The target was a DUF3024 domain-containing protein from Chloroflexota, or possibly one domain of it. Its site centred on a strand edge rich in aromatic and aliphatic side chains, beside a helix end and the loop that follows.

Target sequence: MTPDDFERDVRAIVAAWAYICWIYLLDKTKRAVKMRLHIDNECFVQVYANLQKSLISYTLVLNRTRIYGRDYDGGKWHRHPYDAPESHDFSDEGSRETSLSEFLAEAQLILQASGIL

Starting minibinder, 87 residues: QRVSLAELKKLGKEAEDEEDLEDKRSPNEGPVLFVKKDGKYYVEIRIGDEVHRFELSEEDYQNIENYPRGYRAVRVLARRQLRRRRQ

Predicted starting complex, target first:
């Protein structure tokens, strides 16, 4: 998988999620991609992947603060749960393999419950 | 092809004045993408198999984040260009 392939796949996935209104491609190098998937000016999902190091980060940001996240690092997933975003959740649910589509579904539910969507 | 933020704001305002229309993408449309590449600034959208790309000045690109309906204006511009080519 290349950075170009990863970007293409993100764009294809996001097309199915109407609550994402626009995308910034912030950075793309030989090894890494950073994108922001915007709900509005204050709310976005940030996607970071380092394909050489096998690092993935999905982050839901609201008003400049992470309110939810899932990261893949060192061969393992972990979660930054909505009720405690500064904590690292390595339980079975927190360590569950999570696709971007699954993360966008979780983010949508969180934003709906918060009254943002 | 090139577009200015002023043109996008005018287009967005015209679309709002007519908008009982839903702000949802059609199934054959991708999201609006803002990209910096090789010292240039672009906004683009895929409609069907076609990519519509518009170059912005650096100033306009930096300022479009402060225009909350900028993505909608880009979509309208691309839809209008596609209709003109089909006629």
């Amino acid at each position: 998988m290349t950075p170009d392939d990863f970007e293409r796949d993100v764009r294809a996935i996001v097309a199915a999620w109407a609550y994402i209104c626009w995308i910034y491609l912030l950075d793309k190098t030989k090894r890494a991609v950073k994108m922001r998937l915007h709900i509005d000016n204050e709310c976005f999902v940030q996607v970071y992947a380092n394909l050489q190091k096998s690092l993935i980060s999905y982050t839901l940001v609201l008003n400049r603060t992470r309110i939810y996240g899932r990261d893949y690092d060192g061969g393992k997933w972990h979660r930054h749960p909505y009720d405690a975003p500064e904590s690292h959740d390595f339980s079975d649910e927190g360590s569950r393999e999570t696709s971007l589509s699954e993360f966008l579904a979780e983010a949508q539910l969180i934003l709906q419950a918060s009254g943002i969507l | 092809q090139r577009v200015s933020l002023a043109e996008l704001k005018k287009l967005g305002k015209e679309a709002e004045d007519e908008e009982d229309l839903e702000d949802k993408r059609s199934p054959n449309e991708g999201p609006v993408l803002f990209v910096k590449k090789d010292g240039k600034y672009y906004v683009e959208i895929r409609i069907g198999d076609e990519v519509h790309r518009f170059e912005l000045s650096e100033e306009d690109y930096q300022n479009i984040e402060n225009y909350p309906r900028g993505y909608r204006a880009v979509r309208v511009l691309a839809r209008r260009q596609l209709r003109r080519r089909r006629q």

All structures and binding effects described here were computed, and none was measured.

The starting design served as the initial lead. Its first strand paired with the target's through backbone hydrogen bonds from binder Val32 and Phe34. Binder Arg25, Pro31 and Leu33 reached toward the target's helix, while binder Tyr61, Glu65 and Tyr71 covered side chains of the target's strand.

The first variant combined R25N and F34H and was predicted to be harmful. In the current lead, Arg25 extended from a loop to hydrogen-bond with the backbone of target Val14, Ala15, Trp17 and Ile20, while binder Phe34 lay against target Trp22 and Tyr24. The variant had no reliable placement. Shorter reach or a more polar ring could each have been responsible.

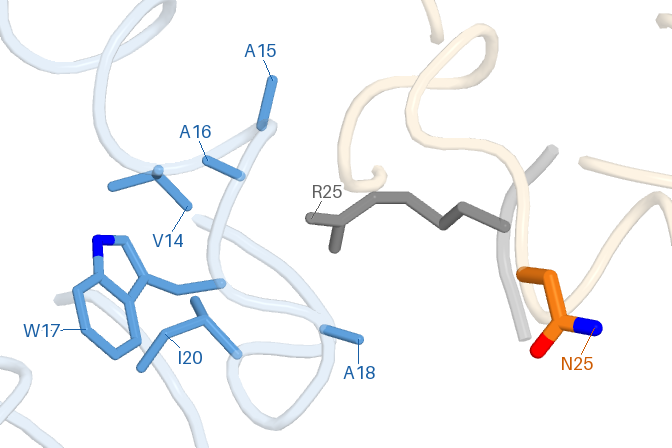
R25N overlaid on the earlier pose, with the old side chain in gray, the new one in orange and target residues including Val14, Ala15, Trp17 and Ile20 in blue. Only one of the repeated predictions is pictured each time, with dashes for its possible hydrogen bonds; a bond that most other predictions lack is treated as absent in the text.

E65M with V76I was also predicted to be harmful. Binder loop residue Glu65 had rested on target Tyr24, whereas Val76, in the binder's third helix, had no consistent target partner. The binding arrangement became uncertain, and losing a charge could not be separated from adding bulk to the helix.

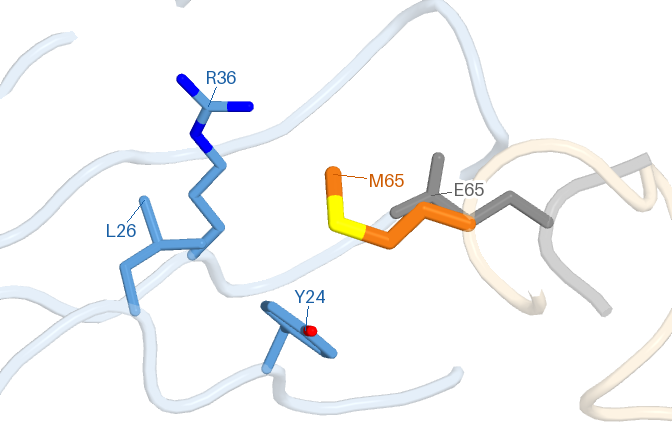
E65M beside target Tyr24, Leu26 and Arg36.

For R25G alone, the predicted effect was harmful, with no dependable model of the complex. Glycine has no side chain to offer the target backbone around the helix end, and it may also have loosened the binder's loop.

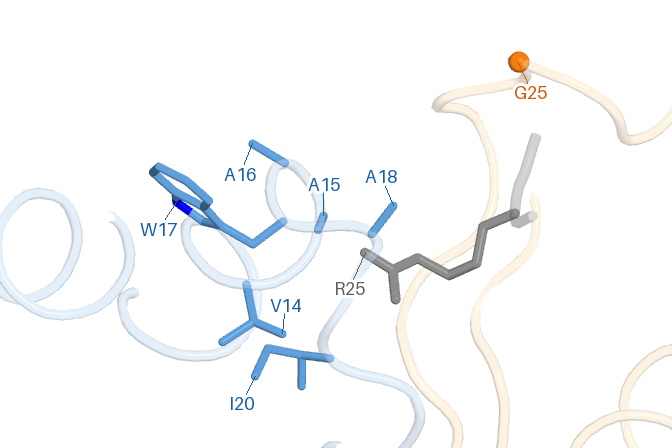
R25G laid onto the earlier pose, near target Val14, Ala15, Trp17 and Ile20.

R25K came out as harmful in the prediction. Lysine kept the positive charge, yet the binder could not be placed with confidence. This suggested that geometry mattered: arginine's flat guanidinium group can donate hydrogen bonds to several carbonyls across a wider span than lysine's single amine.

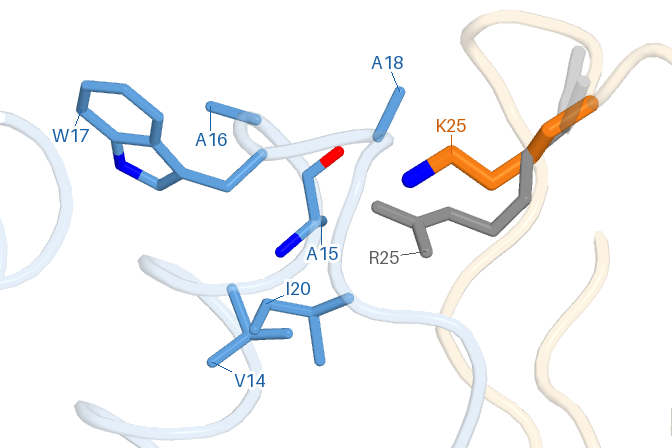
R25K superimposed on the earlier pose, with target Val14, Ala15, Trp17 and Ile20.

The loop edit P31M was predicted to be harmful. Pro31, just ahead of the binder's pairing strand, had nestled against target Val14 and Ile23, and no clear binding mode emerged with methionine. Both are nonpolar, so proline's compact shape or backbone restraint may have been what counted.

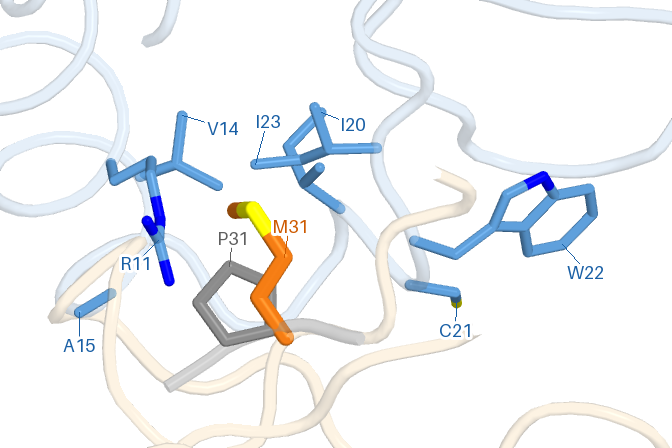
P31M overlaid on the earlier pose, among target residues including Arg11, Val14 and Ile23.

Computation marked Y61W as harmful. Tyr61, in the binder's second helix, had leaned on target Tyr24. Tryptophan preserved aromatic character but left the docking unresolved, perhaps because the larger ring fitted poorly or lacked tyrosine's hydroxyl.

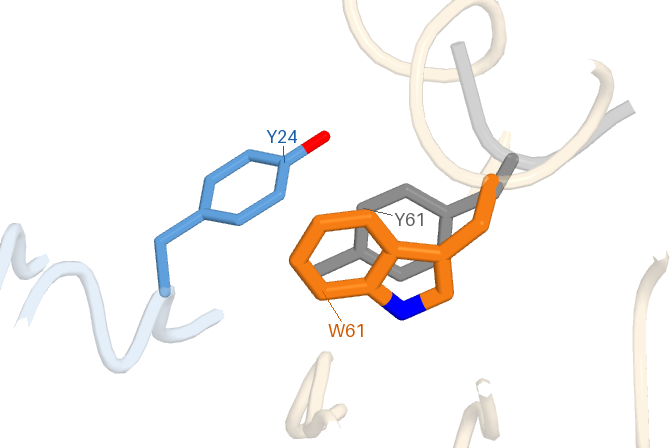
Y61W next to target Tyr24.

Together, R25E and F34A were predicted to be harmful, and the complex was poorly defined. Glutamate would face the target's backbone carbonyls with a negative charge and no donors, while alanine removed the ring that had covered target Trp22 and Tyr24. Either might have sufficed.

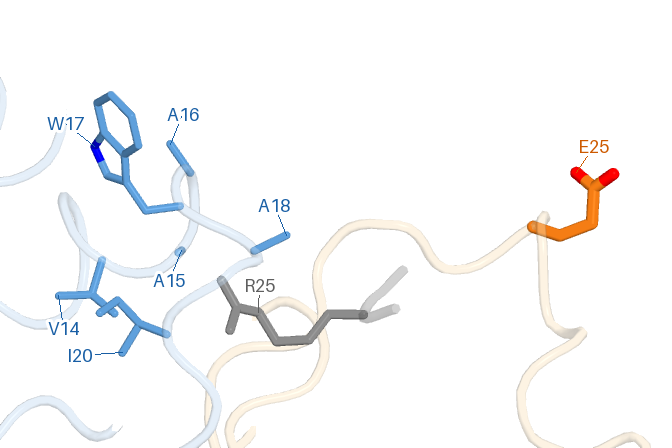
R25E set on the earlier pose, facing target Val14, Ala15, Trp17 and Ile20.

On its own, F34M had a harmful predicted effect and gave no trustworthy pose. Methionine could in principle keep the backbone hydrogen bonds to target Ile23 and Leu25. The result therefore pointed to a role for the flat ring against target Trp22 and Tyr24.

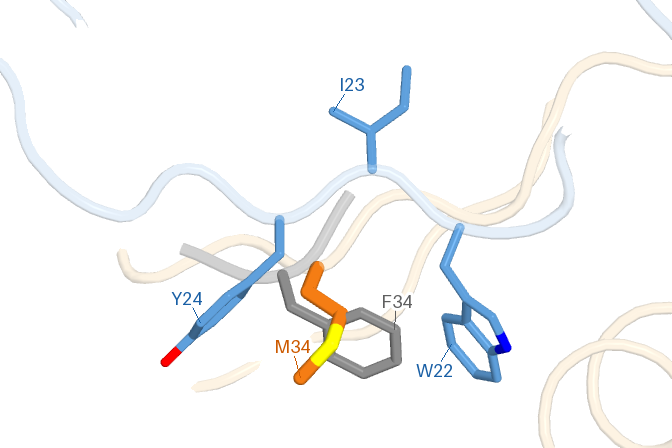
F34M with target Trp22, Ile23 and Tyr24.

R25F was predicted to be harmful, leaving the binder's position in doubt. Phenylalanine supplied bulk, but its ring could not replace arginine's hydrogen bonds to the target backbone. Merely filling this polar spot appeared insufficient.

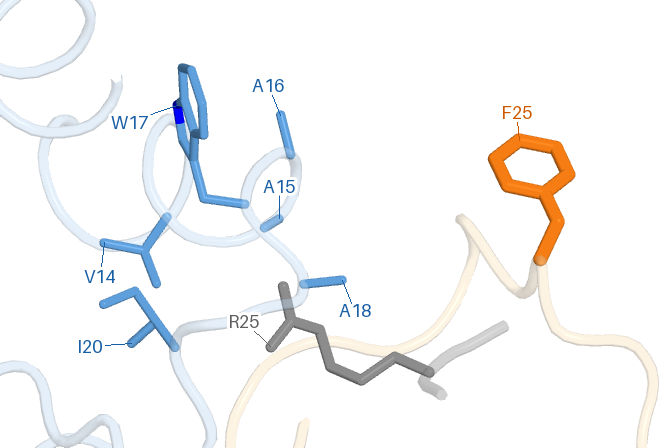
R25F overlaid on the earlier pose, beside target Val14, Ala15, Trp17 and Ile20.

The prediction for E44V was a harmful change. Glu44, on the binder's second strand, had made no persistent target contact, and valine generally suits strands. The variant nevertheless lacked a reliable pose, which the current lead's contacts did not explain.

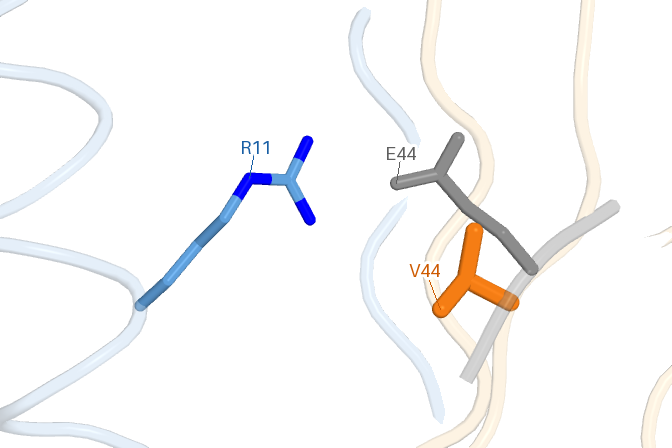
E44V near target Arg11.

R25Q was likewise computed to be harmful, with no settled placement. Glutamine can donate hydrogen bonds, but it is neutral and shorter than arginine, and probably could not bridge the same stretch of target backbone.

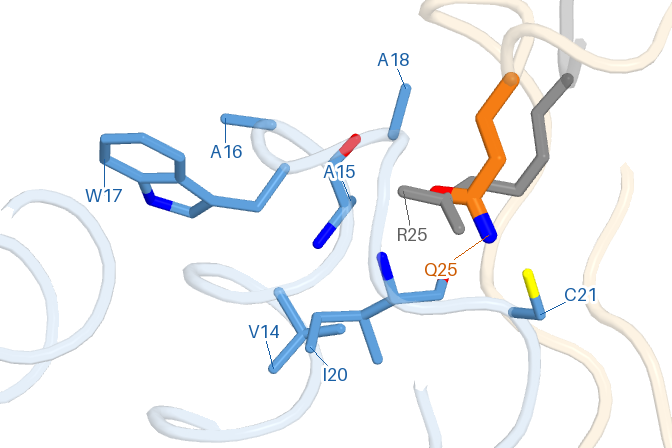
R25Q laid onto the earlier pose, with target residues including Val14, Trp17, Ile20 and Cys21.

Y61K was predicted to be harmful. A flexible, charged chain replaced the ring that had met target Tyr24, and the modelled complex became unreliable. Since tryptophan had also fared poorly, this position seemed to prefer tyrosine's particular size and chemistry.

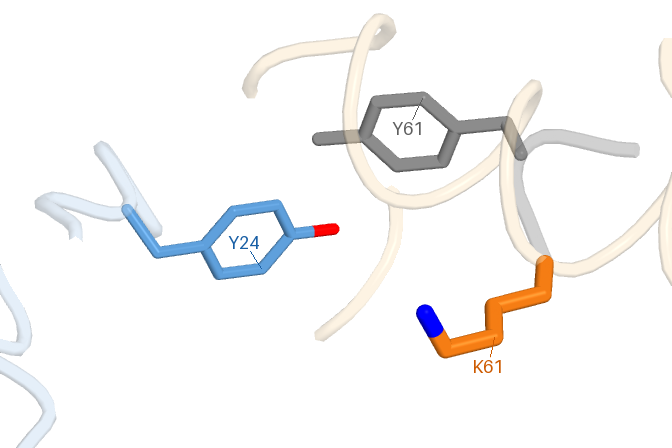
Y61K alongside target Tyr24.

A73D was predicted to be helpful, and this variant became the current lead. Neither alanine nor aspartate made steady target contact from this position in the third helix, but binder loop residue Pro68 now rested against target Asn41. The benefit may have been indirect, through a shift of the helix and its preceding loop.

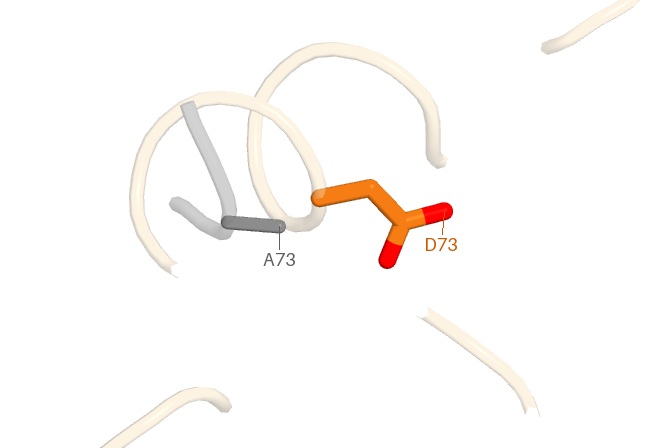
A73D, with no target residue close enough to be drawn.

Added to that lead, R25H was predicted to be very harmful. Binder Arg25 had been hydrogen-bonding to the backbone of target Trp17 and Ile20 and lying against target Ala18. Histidine, shorter and mostly neutral, probably could not do the same, and no convincing pose was found.

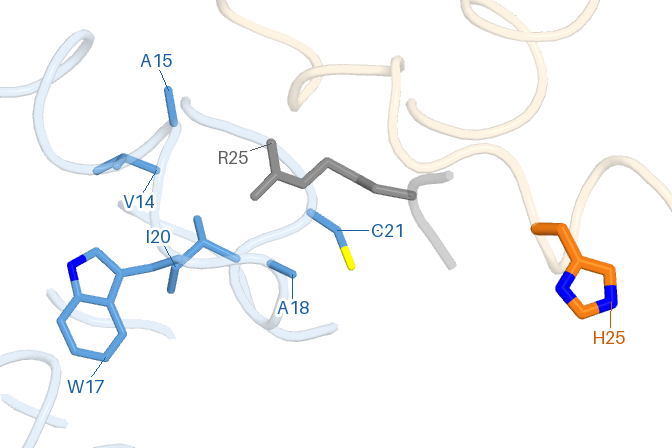
R25H superimposed on the earlier pose, near target Trp17, Ala18 and Ile20.

R25K, now tried with A73D present, was strongly harmful in the prediction. Where arginine had engaged target Trp17, Ala18 and Ile20, lysine again left the complex undetermined. Charge alone seemed inadequate in either background.

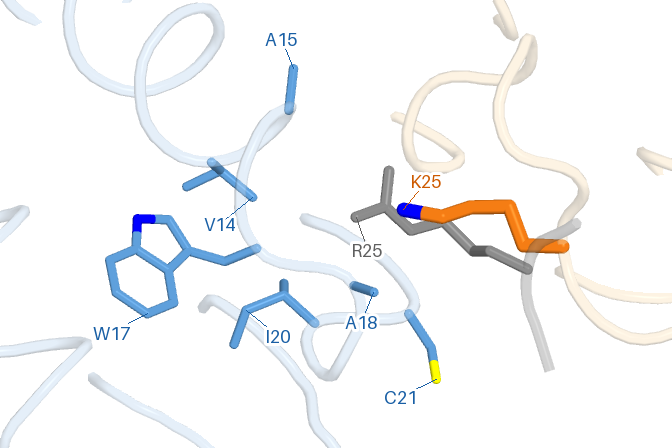
R25K among target residues including Trp17, Ala18, Ile20 and Cys21.

The pair L33I and Y71W was predicted to be very helpful, and both edits joined the current lead. On the binder's pairing strand, Leu33 had by then touched only target Ile23, whereas Ile33 also reached target Arg11. In the binder's third helix, Trp71 covered target Cys21 and Trp22, as tyrosine had. Isoleucine's strand preference and tryptophan's broader face were both plausible contributors, but neither was tested alone. The gain came even though binder Lys36 lost contact with target Leu25, and binder Tyr61 lost its packing and hydrogen bond with target Tyr24.

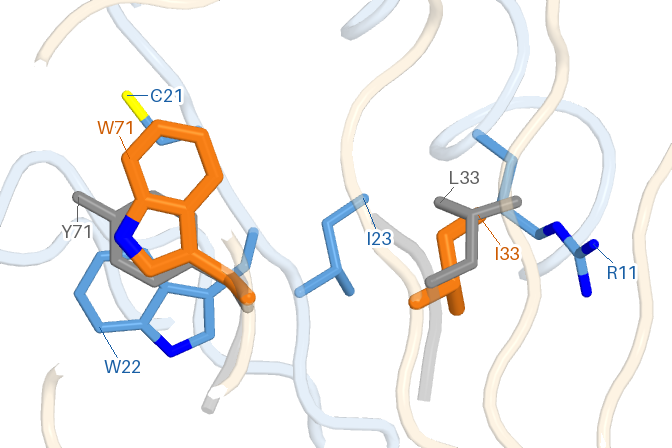
Y71W and L33I with target Arg11, Cys21, Trp22 and Ile23.

F54W had a strongly helpful predicted effect and was carried into the current lead. Neither ring made consistent target contact from the binder's third strand. Elsewhere, binder Lys36 returned to target Leu25 and hydrogen-bonded to the backbone of target Leu26, and binder Tyr61 regained its backbone hydrogen bond to target Tyr24. The larger ring may have adjusted packing within the binder and so repositioned these residues.

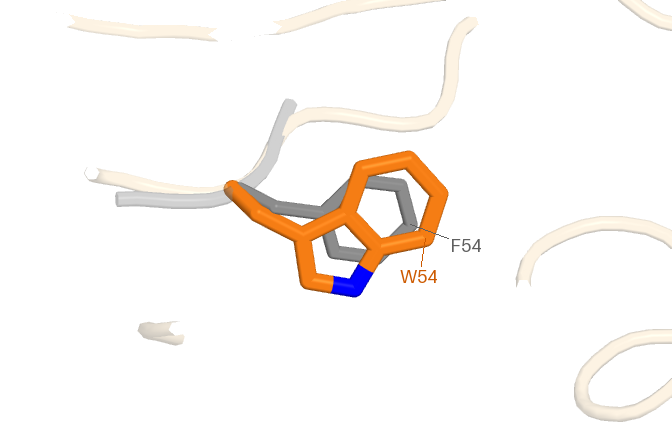
F54W, with no target residue near enough to appear.

D23V was predicted to be very harmful. Binder Asp23 had only grazed target Cys21, yet with valine the binder had no assured placement. So slight a contact did not explain the result, though aspartate may have helped shape the loop carrying binder Arg25.

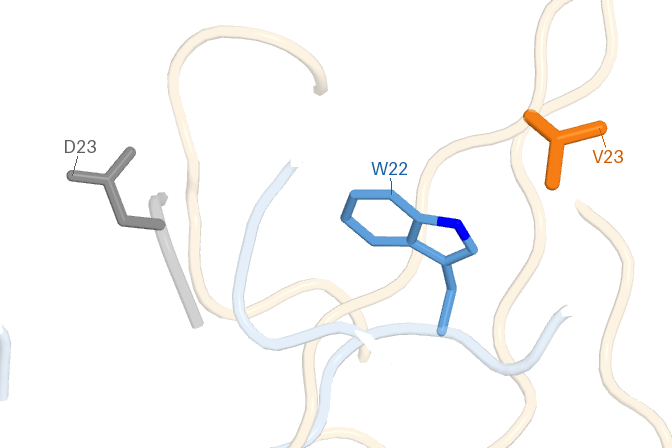
D23V overlaid on the earlier pose, near target Trp22.

For P68I, the computed effect was severely harmful. Binder Pro68 had sat against target Asn41, which isoleucine only brushed. Binder Arg25 also lost its packing against target Cys21, and binder Lys36 lost its contacts with target Leu25 and Leu26. These scattered losses suggested that proline's rigidity helped align the wider interface.

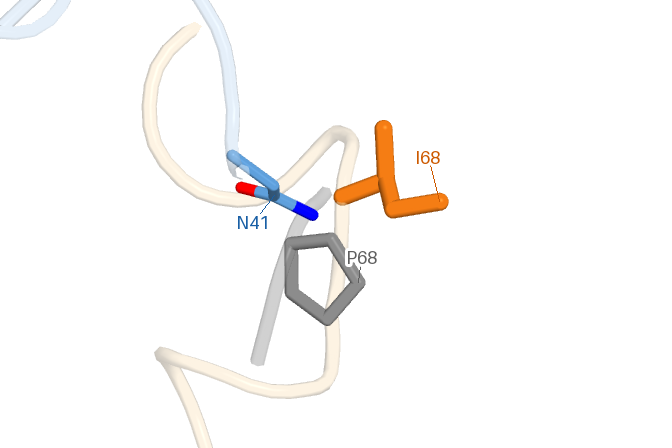
P68I beside target Asn41.

The best design overall carried L33I, F54W, Y71W and A73D. It was predicted to be far better than the start, with a confidently modelled interface.

Final sequence: QRVSLAELKKLGKEAEDEEDLEDKRSPNEGPVIFVKKDGKYYVEIRIGDEVHRWELSEEDYQNIENYPRGWRDVRVLARRQLRRRRQ

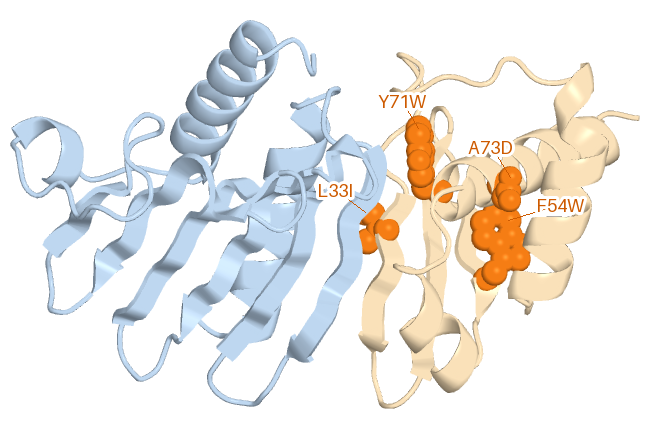
The whole final complex, with the target in pale blue, the binder in pale orange and side chains that differ from the start as orange spheres.

The predictions favored a binder that paired with the target's strand edge and covered its side chains. Binder Val32 and Phe34 supplied backbone hydrogen bonds along target Cys21, Ile23 and Leu25, and the compact, nonpolar Pro31 and Ile33 met target Ile23. Aromatic rings suited the rest of this surface: binder Phe34 on target Trp22 and Tyr24, binder Tyr61 on target Tyr24, and binder Trp71 on target Cys21 and Trp22. At binder position 25, arginine was preferred over every replacement tried, ending with hydrogen bonds to the backbone of target Ala15, Trp17 and Ile20.

Around that centre, the favored design placed acidic side chains opposite target arginines, with salt bridges from binder Glu44 to target Arg11 and from binder Glu65 to target Arg36. It also kept binder Pro68 against target Asn41, and benefited from Trp54 and Asp73 off the binder's contact surface. The predictions argued against replacing binder Arg25, even with lysine, exchanging Phe34 or Tyr61 for flexible chains, enlarging Tyr61, giving up either interface proline, or putting valine in place of Asp23 or Glu44.